Mutating a minibinder against a thermonuclease family protein

The target is a thermonuclease family protein from Aromatoleum aromaticum.

Target sequence: MRASLENGKTQYKIRLSGIDAPERRQAFGDRSRQNLAGLVFRKYLVVEWDKVDRYKRIIGKVILDGKDVNLSQITAGYAGHYKEYQREQPFADRQSYARAEGEARTRRLGLWLDAVPVAPWDFRRNRH

Starting binder sequence: EKVELLEKLPKGYKARLVAKVEFVLDEDDPYTGEIVVELDEEDAKVANEIIDLMFEELEKAEQ

In silico complex, binder last:
């Protein structure tokens, strides 16, 4: 849904493309949320997108100071590379995001610290 | 200026928005949420048109 707020502000629904964060109740979930919030707070950003979903959410990449924030979250272990059942991601990004996750797993960063880590999408699937 | 259609892809479009953005994170999934931006009427109109075009492409693909 697109809505105009008072005083010239506009609001858009968004989902960060290619990445998936730990659930709120999953290990590392609060840290992932806090890290992203602090990183983008009161910043000039570039948001790039090439699709929306059935909820009219922008499926987008956030860029800060010329750097891919979505990728940075994988590199640091705050998010996993979200591999859709269908292809949703440009090939170059799929490669760099997959590589970044592999590195984060090898270095046991963030959500990969656990010896048997649970990816956000697996946690969500097995929730109950 | 702040919102532009960058290119026509073989099966869609690519767009970008450049602005000071307030990110309102979803309670459960911080990588889903809302962005709040100051856009003048013309930039907002362009952004809305692009989103509508992309949604129409999605609906056609679901037929």
């Amino acid at each position: 849904m697109r809505a105009s707020l008072e005083n010239g502000k506009t609001q858009y629904k968004i989902r960060l493309s290619g990445i998936d964060a730990p659930e709120r109740r999953q290990a590392f979930g609060d840290r992932s949320r806090q890290n992203l919030a602090g990183l983008v707070f009161r910043k000039y950003l570039v948001v790039e997108w090439d699709k929306v979903d059935r909820y009219k959410r922008i499926i987008g990449k956030v860029i800060l100071d010329g750097k891919d924030v979505n990728l940075s979250q994988i590199t640091a272990g705050y998010a996993g590379h979200y591999k859709e059942y269908q292809r949703e991601q440009p090939f170059a990004d799929r490669q760099s995001y997959a590589r970044a996750e592999g590195e984060a797993r090898t270095r046991r960063l963030g959500l990969w610290l656990d010896a048997v880590p649970v990816a956000p999408w697996d946690f969500r699937r097995n929730r109950h | 200026e702040k919102v532009e259609l960058l290119e026509k892809l073989p099966k869609g479009y690519k767009a970008r928005l450049v602005a000071k953005v307030e990110f309102v994170l979803d309670e459960d999934d911080p990588y889903t949420g809302e962005i709040v931006v100051e856009l003048d009427e013309e930039d907002a109109k362009v952004a809305n048109e692009i989103i509508d075009l992309m949604f129409e492409e999605l609906e056609k693909a679901e037929q």

Every structure and outcome described here comes from prediction, and none has been measured.

The first step mutates binder Glu62 to Asn, which is predicted to be neutral. The glutamate forms a salt bridge with target Arg54, while the uncharged asparagine finds no lasting partner, so this ion pair appears dispensable. The starting design remains the reference, the best design so far, on which each step is built and judged.

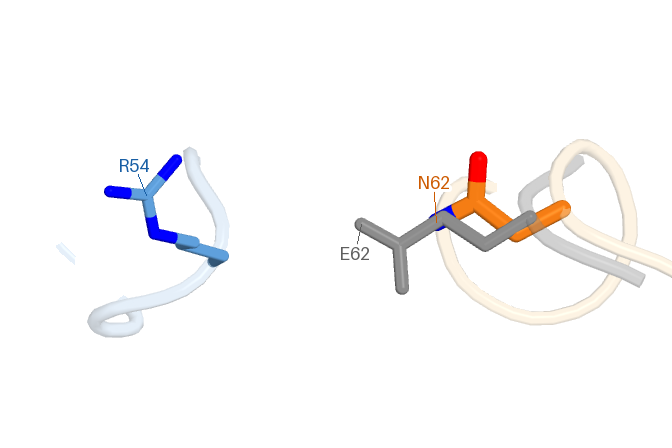
Glu62 to Asn near target Arg54, with the old side chain gray, the new one orange and target residues blue. The close-ups each come from a single predicted structure, whose polar contacts are dashed; some don't hold up in repeat predictions, and the text doesn't count them.

Binder Asn48 to Asp also leaves the prediction essentially unchanged. In the helix, asparagine rests against target Arg2 and hydrogen-bonds to target Tyr12. Aspartate only grazes the tyrosine and forms no salt bridge with the arginine, though binder Ile51 gains contact with target Val52. The reference stands.

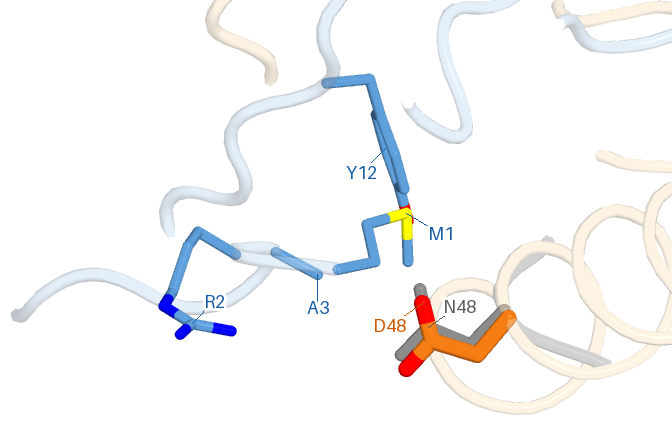
Asn48 to Asp with target Met1, Arg2, Ala3 and Tyr12.

Binder Asn48 to Gln is likewise predicted to be neutral. The longer amide gives up the same contacts and just brushes target Tyr12, suggesting that the original hydrogen bond contributes little. Asn48 stays.

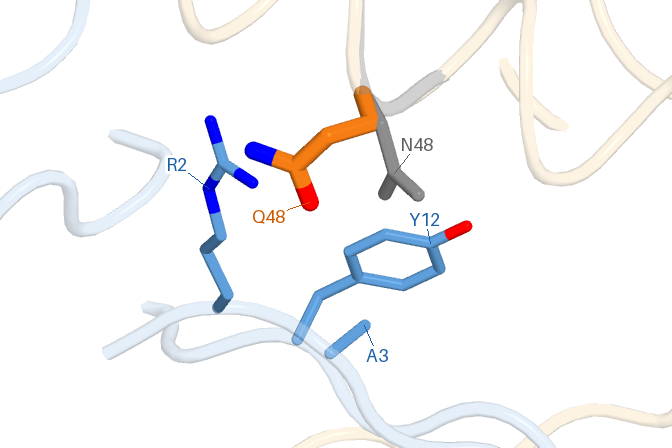
Asn48 to Gln with target Arg2, Ala3 and Tyr12.

The calculation neither favors nor disfavors binder Glu38 to Ser. This strand glutamate lies against target Lys9 without forming a salt bridge, and the shorter serine hardly reaches that lysine or target Gly8. Binder Ile50 also loses contact with target Trp49, at no evident cost. The mutation is not kept.

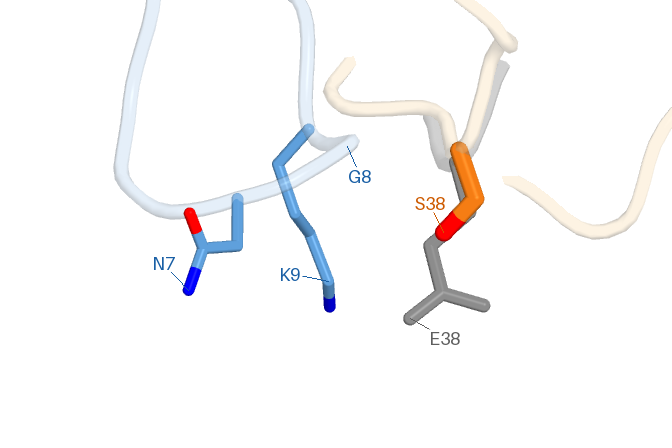
Glu38 to Ser with target Asn7, Gly8 and Lys9.

The next step combines binder Lys20 to Arg, Asp26 to Gln, Leu39 to Ser and Met54 to Gln, with a neutral predicted result. Arg20 keeps the contacts with target Arg42 and Tyr44, despite the like charge of the former. Gln26 loses a hydrogen bond to target Arg33, Ser39 exchanges contact with target Tyr12 for a backbone bond to target Thr10, and Gln54 hydrogen-bonds to target Trp49. The binder also repositions, bringing its Val21 against target Val40 and breaking the salt bridge from its Lys14 to target Glu48. Gains and losses may cancel, and the reference is unchanged.

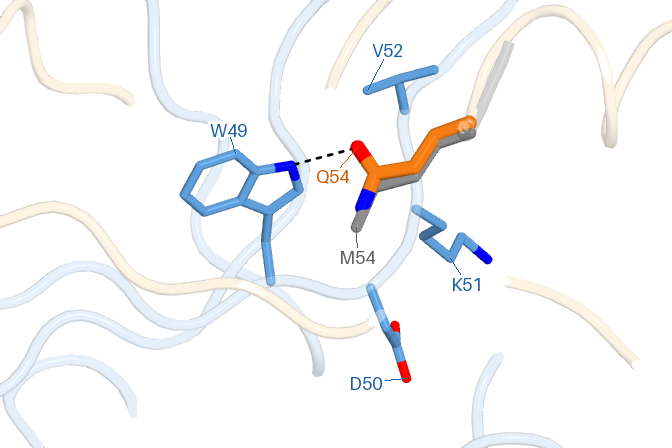
Met54 to Gln with target Trp49, Asp50, Lys51 and Val52.

Together, binder Lys14 to Ala, Val18 to Asn, Lys20 to Arg and Ala47 to Glu are strongly disfavored by the calculation. No reliable arrangement of the complex emerges, so only the old contacts can be read. Lys14 pairs with target Glu48, Val18 touches target Val46, Lys20 lies along target Arg42 and Tyr44, and Ala47 meets target Tyr12. Putting polar groups at two hydrophobic contacts is a plausible cause, but no mutation is isolated. All are discarded.

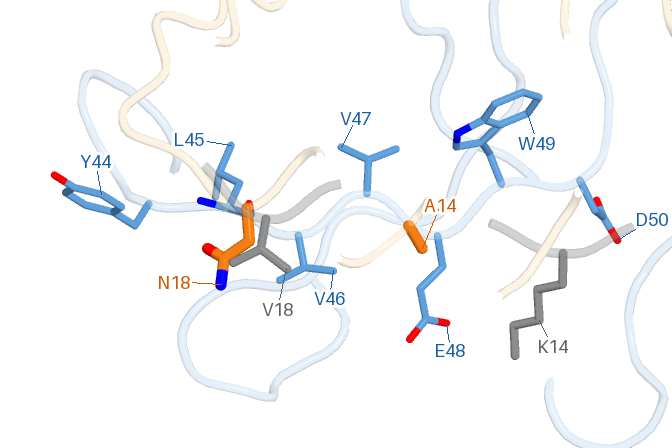
Val18 to Asn and Lys14 to Ala beside target residues Tyr44 through Asp50.

Binder Thr32 to Ala is predicted to stabilize the complex. The loop threonine contacts target Arg57, whereas alanine meets target Arg33 as the binder settles into a different position. Binder Leu17 gains contact with target Val47, and binder Val21 reaches target Val40 and forms a backbone bond with target Arg42. Binder Lys14, Val18 and Phe23 lose contacts with target Glu48, Val46 and Ile14, respectively. Removing a branched side chain may let the loop fit better, since several of the other changes also accompany the neutral set containing Gln54. This design becomes the reference.

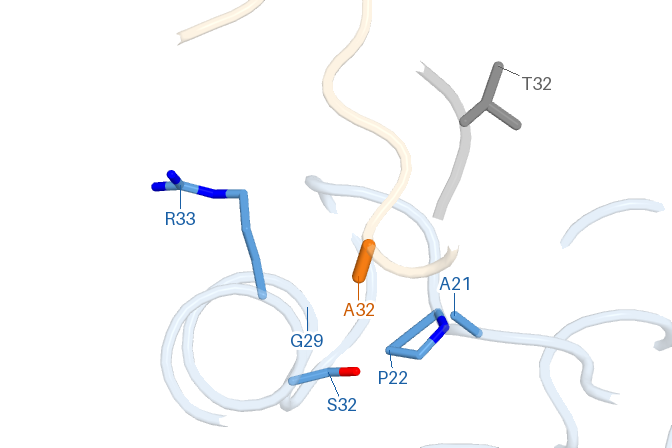
Thr32 to Ala with target Ala21, Pro22, Gly29, Ser32 and Arg33, the old binder overlaid on the new pose.

Combining binder Ala19 to Val, Leu39 to Ile, Ala47 to Phe and Asp52 to Glu is predicted to be deleterious. Val19 keeps its backbone bond to target Leu45, Ile39 its contacts with target Thr10 and Tyr12, and Glu52 the salt bridge to target Lys56. Phe47 extends beyond target Tyr12 to Trp49 and Ile58. Yet binder Leu17 and Ile35 lose hydrophobic contacts with target Val47 and Ile14, and binder Glu34 loses a salt bridge to target Arg57. Added bulk may be displacing the strands, and the set is dropped.

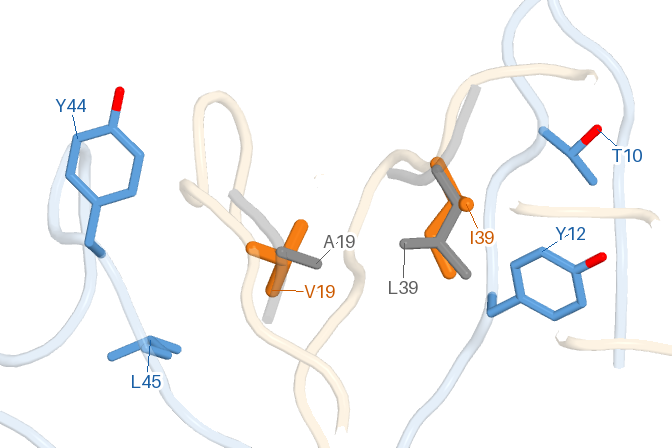
Leu39 to Ile and Ala19 to Val with target Thr10, Tyr12, Tyr44 and Leu45.

Binder Arg16 to Val, Val18 to Ile, Lys20 to Trp and Leu39 to Trp are jointly predicted to destabilize the complex. Valine cannot match the arginine's reach across target Val46 and Glu48, and position 18 stays marginal. Trp20 adds contact with target Lys43. Trp39 retains target Tyr12, but binder Ala47 loses it, perhaps through crowding. The cost cannot be assigned to one mutation, and the reference holds.

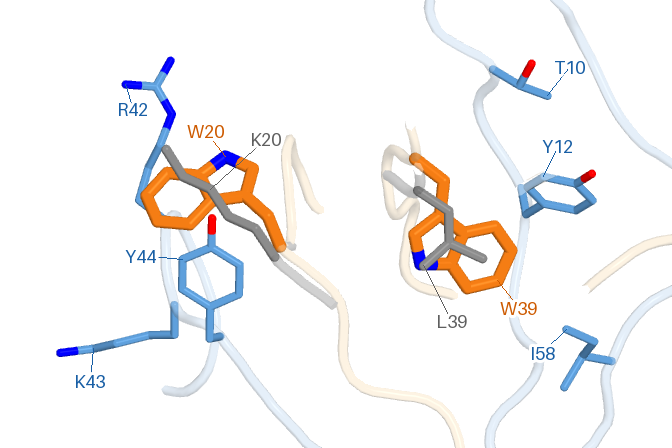
Leu39 to Trp and Lys20 to Trp with target Thr10, Tyr12, Arg42, Lys43, Tyr44 and Ile58.

Binder Asn48 to Asp, now alongside Ala32, is predicted to be neutral. Aspartate preserves the hydrogen bond to target Tyr12 and this time adds a salt bridge to target Arg2. The charges suit each other, but ion pairs often gain little once the cost of shedding water is paid. The reference keeps Asn48.

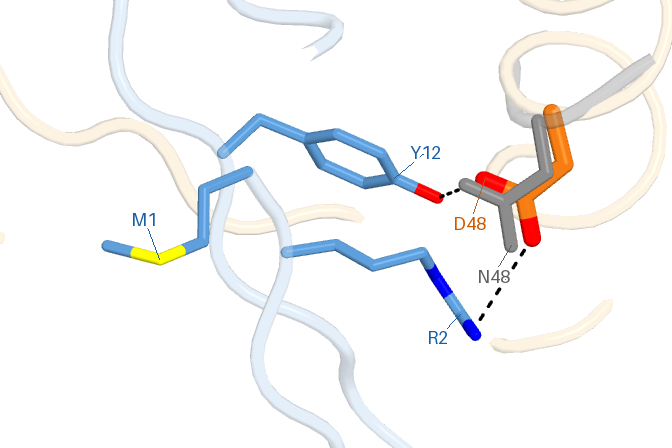
Asn48 to Asp with target Met1, Arg2 and Tyr12.

The calculation favors the combination of binder Glu1 to Ser, Val18 to Ile, Asn48 to Asp and Glu57 to Ala. Asp48 again engages target Arg2 and Tyr12, but that mutation is neutral alone. Positions 1 and 57 have no persistent target contact before or after, and Ile18, like valine, only skims target Leu45 and Val46. Binder Leu58 and Glu62 even let go of target Arg54. The contacts do not explain the gain, though alanine could help by supporting the binder's helix. All four mutations enter the reference.

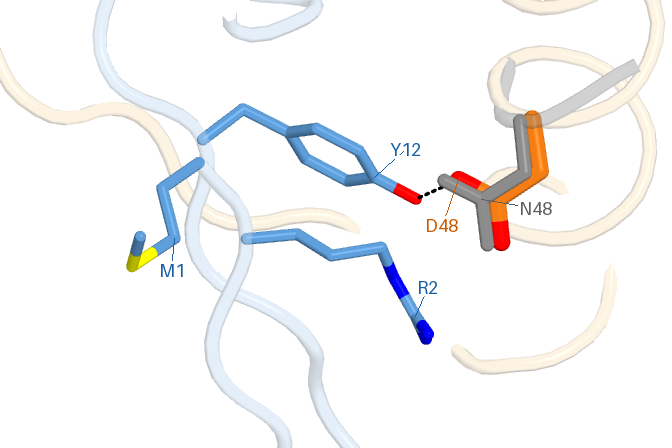
Asn48 to Asp, from the combined mutations, with target Met1, Arg2 and Tyr12.

No net change is predicted for binder Glu22 to Gln, Glu27 to Ala, Glu41 to Arg and Leu58 to His. Position 22 stays peripheral, and Ala27 gains contact with target Ala21. Arg41 keeps a backbone bond to target Gly8, which needs no particular side chain, while His58 leaves target Asp53. In the loop, binder Pro30, Tyr31 and Ala32 lose contacts with target Arg24, Ala21 and Arg33, respectively. The set is not adopted.

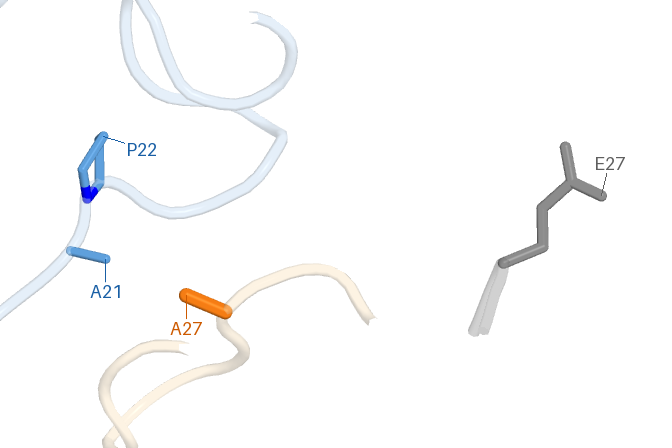
Glu27 to Ala with target Ala21 and Pro22, the old binder overlaid on the new pose.

Binder Lys11 to Asn is predicted to be neutral. Neither side chain engages the target from this loop. The backbone bond between binder Pro30 and target Arg24 disappears again, suggesting that it matters little. Lys11 stays.

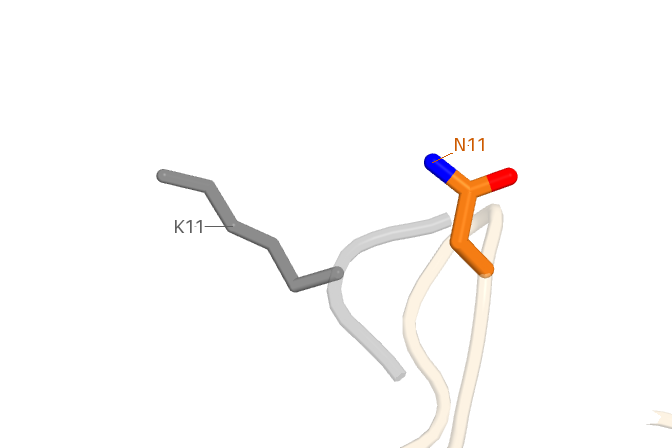
Lys11 to Asn, with the old binder overlaid on the new pose and no target residue near enough to draw.

Binder Arg16 to Trp is disfavored by the calculation. Arginine spans target Val46 and Glu48, while tryptophan retains only the latter. Binder Tyr31 and Ala32 also lose contacts, but they do so in a neutral step too. A long, flexible, positive side chain probably suits this hydrophobic and acidic surface better, which would also fit the earlier result with valine. Arg16 is retained.

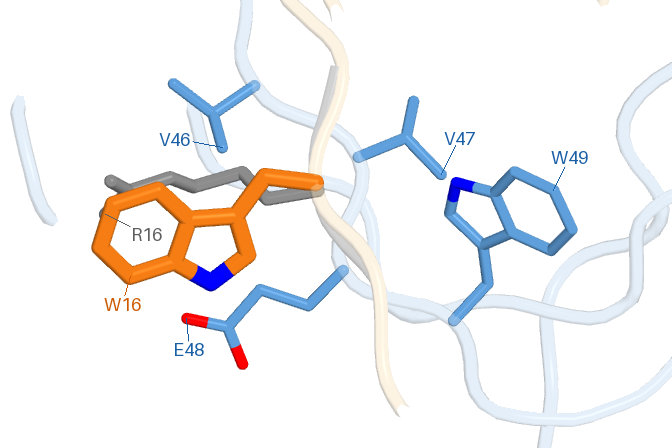
Arg16 to Trp with target Val46, Val47, Glu48 and Trp49.

Binder Lys2 to Met, Ile18 to Ser, Val21 to Phe and Val24 to Trp are predicted to be deleterious as a group. Position 2 has little contact either way, and Ser18 meets target Tyr44. Phe21 keeps target Val40 and gains Phe41, but loses target Leu45 and the backbone bond to target Arg42. Trp24 abandons target Leu36 and Ala37 for Gln11. The rings may be too large for the valines' sites, although neither is tested alone. None of the mutations is kept.

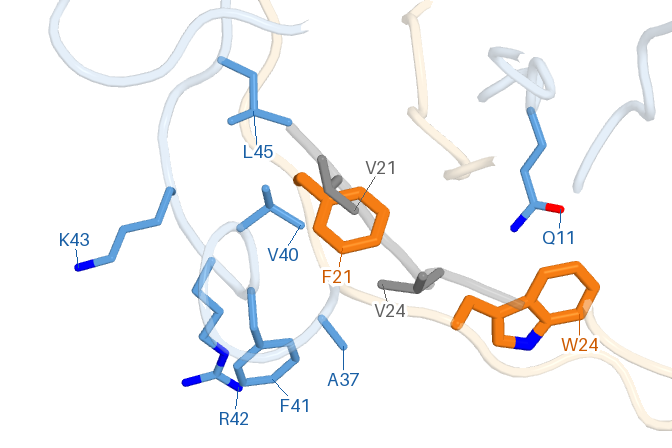
Val21 to Phe and Val24 to Trp with target Gln11, Ala37, Val40, Phe41, Arg42, Lys43 and Leu45.

The predicted effect of binder Ala15 to Phe, Glu22 to Lys, Glu27 to Thr and Leu39 to Met is neutral. Phe15 preserves the backbone bond and contact with target Trp49, and positions 22 and 27 remain marginal. Methionine, hydrophobic like leucine, maintains the contacts with target Thr10 and Tyr12. With those interactions conserved, the reference stays as it is.

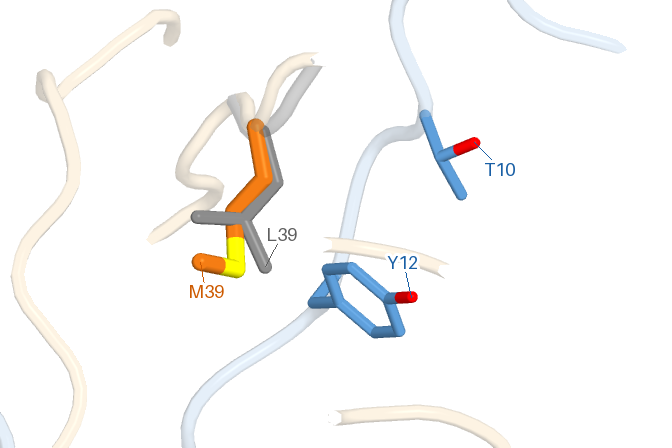
Leu39 to Met with target Thr10 and Tyr12.

Binder Glu22 to Phe, Tyr31 to Phe, Ala44 to Lys and Met54 to Arg are predicted to destabilize the complex severely. Phe22 gains contact with target Gln11. Phe31, lacking a hydroxyl, loses the hydrogen bond to the backbone of target Ala21. Lys44 gives up both contact and a hydrogen bond with target Tyr12, and Arg54 leaves target Trp49 while bonding to the backbone of target Asp50. Any of these losses could contribute, and the set is rejected.

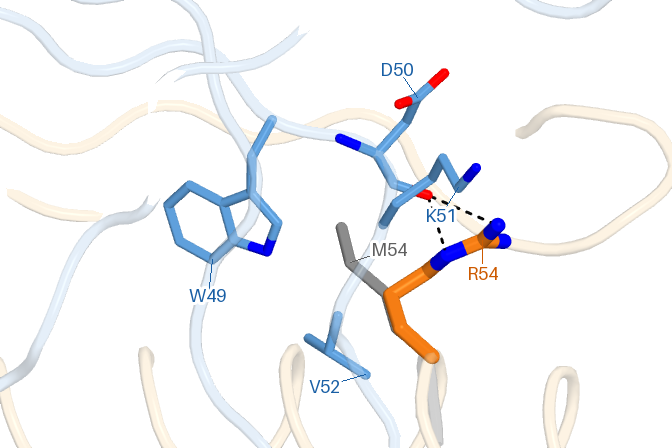
Met54 to Arg with target Trp49, Asp50, Lys51 and Val52.

A large deleterious effect is predicted for binder Leu39 to Glu. Glutamate hydrogen-bonds to target Thr10 and Tyr12, but its backbone partner switches from target Thr10 to Gly8. The binder moves, pulling its Leu17 off target Val47 and its Val21 off target Val40. Since serine and methionine both appear here in neutral sets, the likely problem is a charged group redirecting the strand pairing. Leu39 stays.

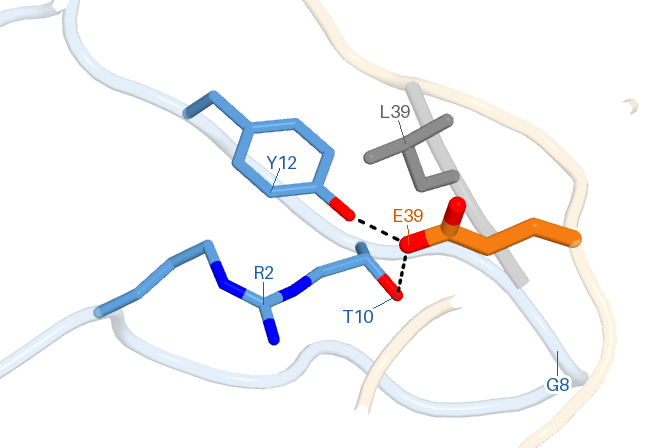
Leu39 to Glu with target Arg2, Gly8, Thr10 and Tyr12.

The calculation disfavors binder Ala19 to Ser. The backbone bond to target Leu45 survives, while binder Ile35 loses contact with target Leu16. These contacts offer no clear explanation, though both this result and the set containing Val19 fit a preference for a small nonpolar residue. Ala19 is retained.

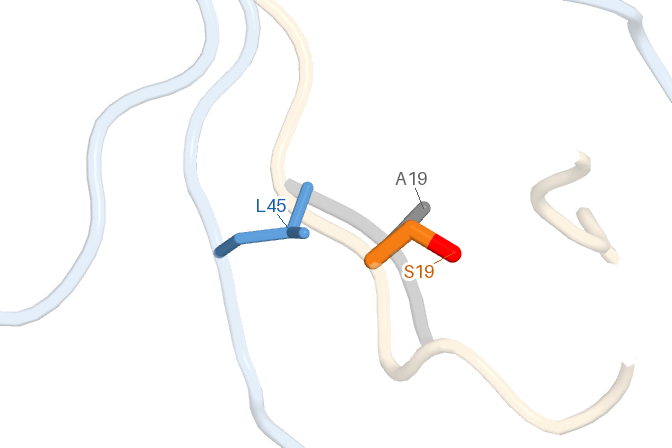
Ala19 to Ser with target Leu45.

The best design overall carries binder Glu1 to Ser, Val18 to Ile, Thr32 to Ala, Asn48 to Asp and Glu57 to Ala. It is favored over the start, and its interface is predicted with confidence.

Final binder sequence: SKVELLEKLPKGYKARLIAKVEFVLDEDDPYAGEIVVELDEEDAKVADEIIDLMFEALEKAEQ

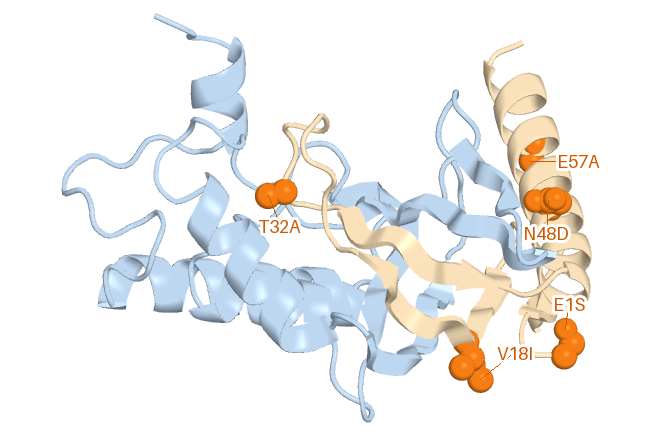
The whole final complex, with the target pale blue, the binder pale orange and side chains that differ from the start as orange spheres.

Against this target, the predictions favor a binder that pairs with two strands through backbone hydrogen bonds. Binder residues 15 to 21 follow target Trp49 back to Arg42, and binder residues 33 to 41 follow target Leu16 back to Gly8. Along the first, they favor long, flexible Arg16, small Ala19, and aliphatic Leu17 and Val21. Along the second, binder Ile35 fills a hydrophobic patch of target Ile14, Leu16, Leu36 and Val62, and position 39 is best left uncharged beside target Tyr12.

In the binder's loop, Ala32 is the only mutation predicted to help on its own, and the preferred design keeps compact Val24 and the hydroxyl of Tyr31. In its helix, small Ala44 and Ala47 and hydrophobic Ile51 meet target Tyr12, Met54 meets target Trp49, and Phe55 meets target Val52. Binder Asp48 and Asp52 complement target Arg2 and Lys56, though the salt bridges tested singly, at positions 48 and 62, make little predicted difference.

The calculation argues most directly against binder Glu39, Trp16 and Ser19. Less certainly, because the evidence comes from combined mutations, it discourages aromatic rings at binder positions 21 and 24 and bulky or charged side chains at 44 and 47.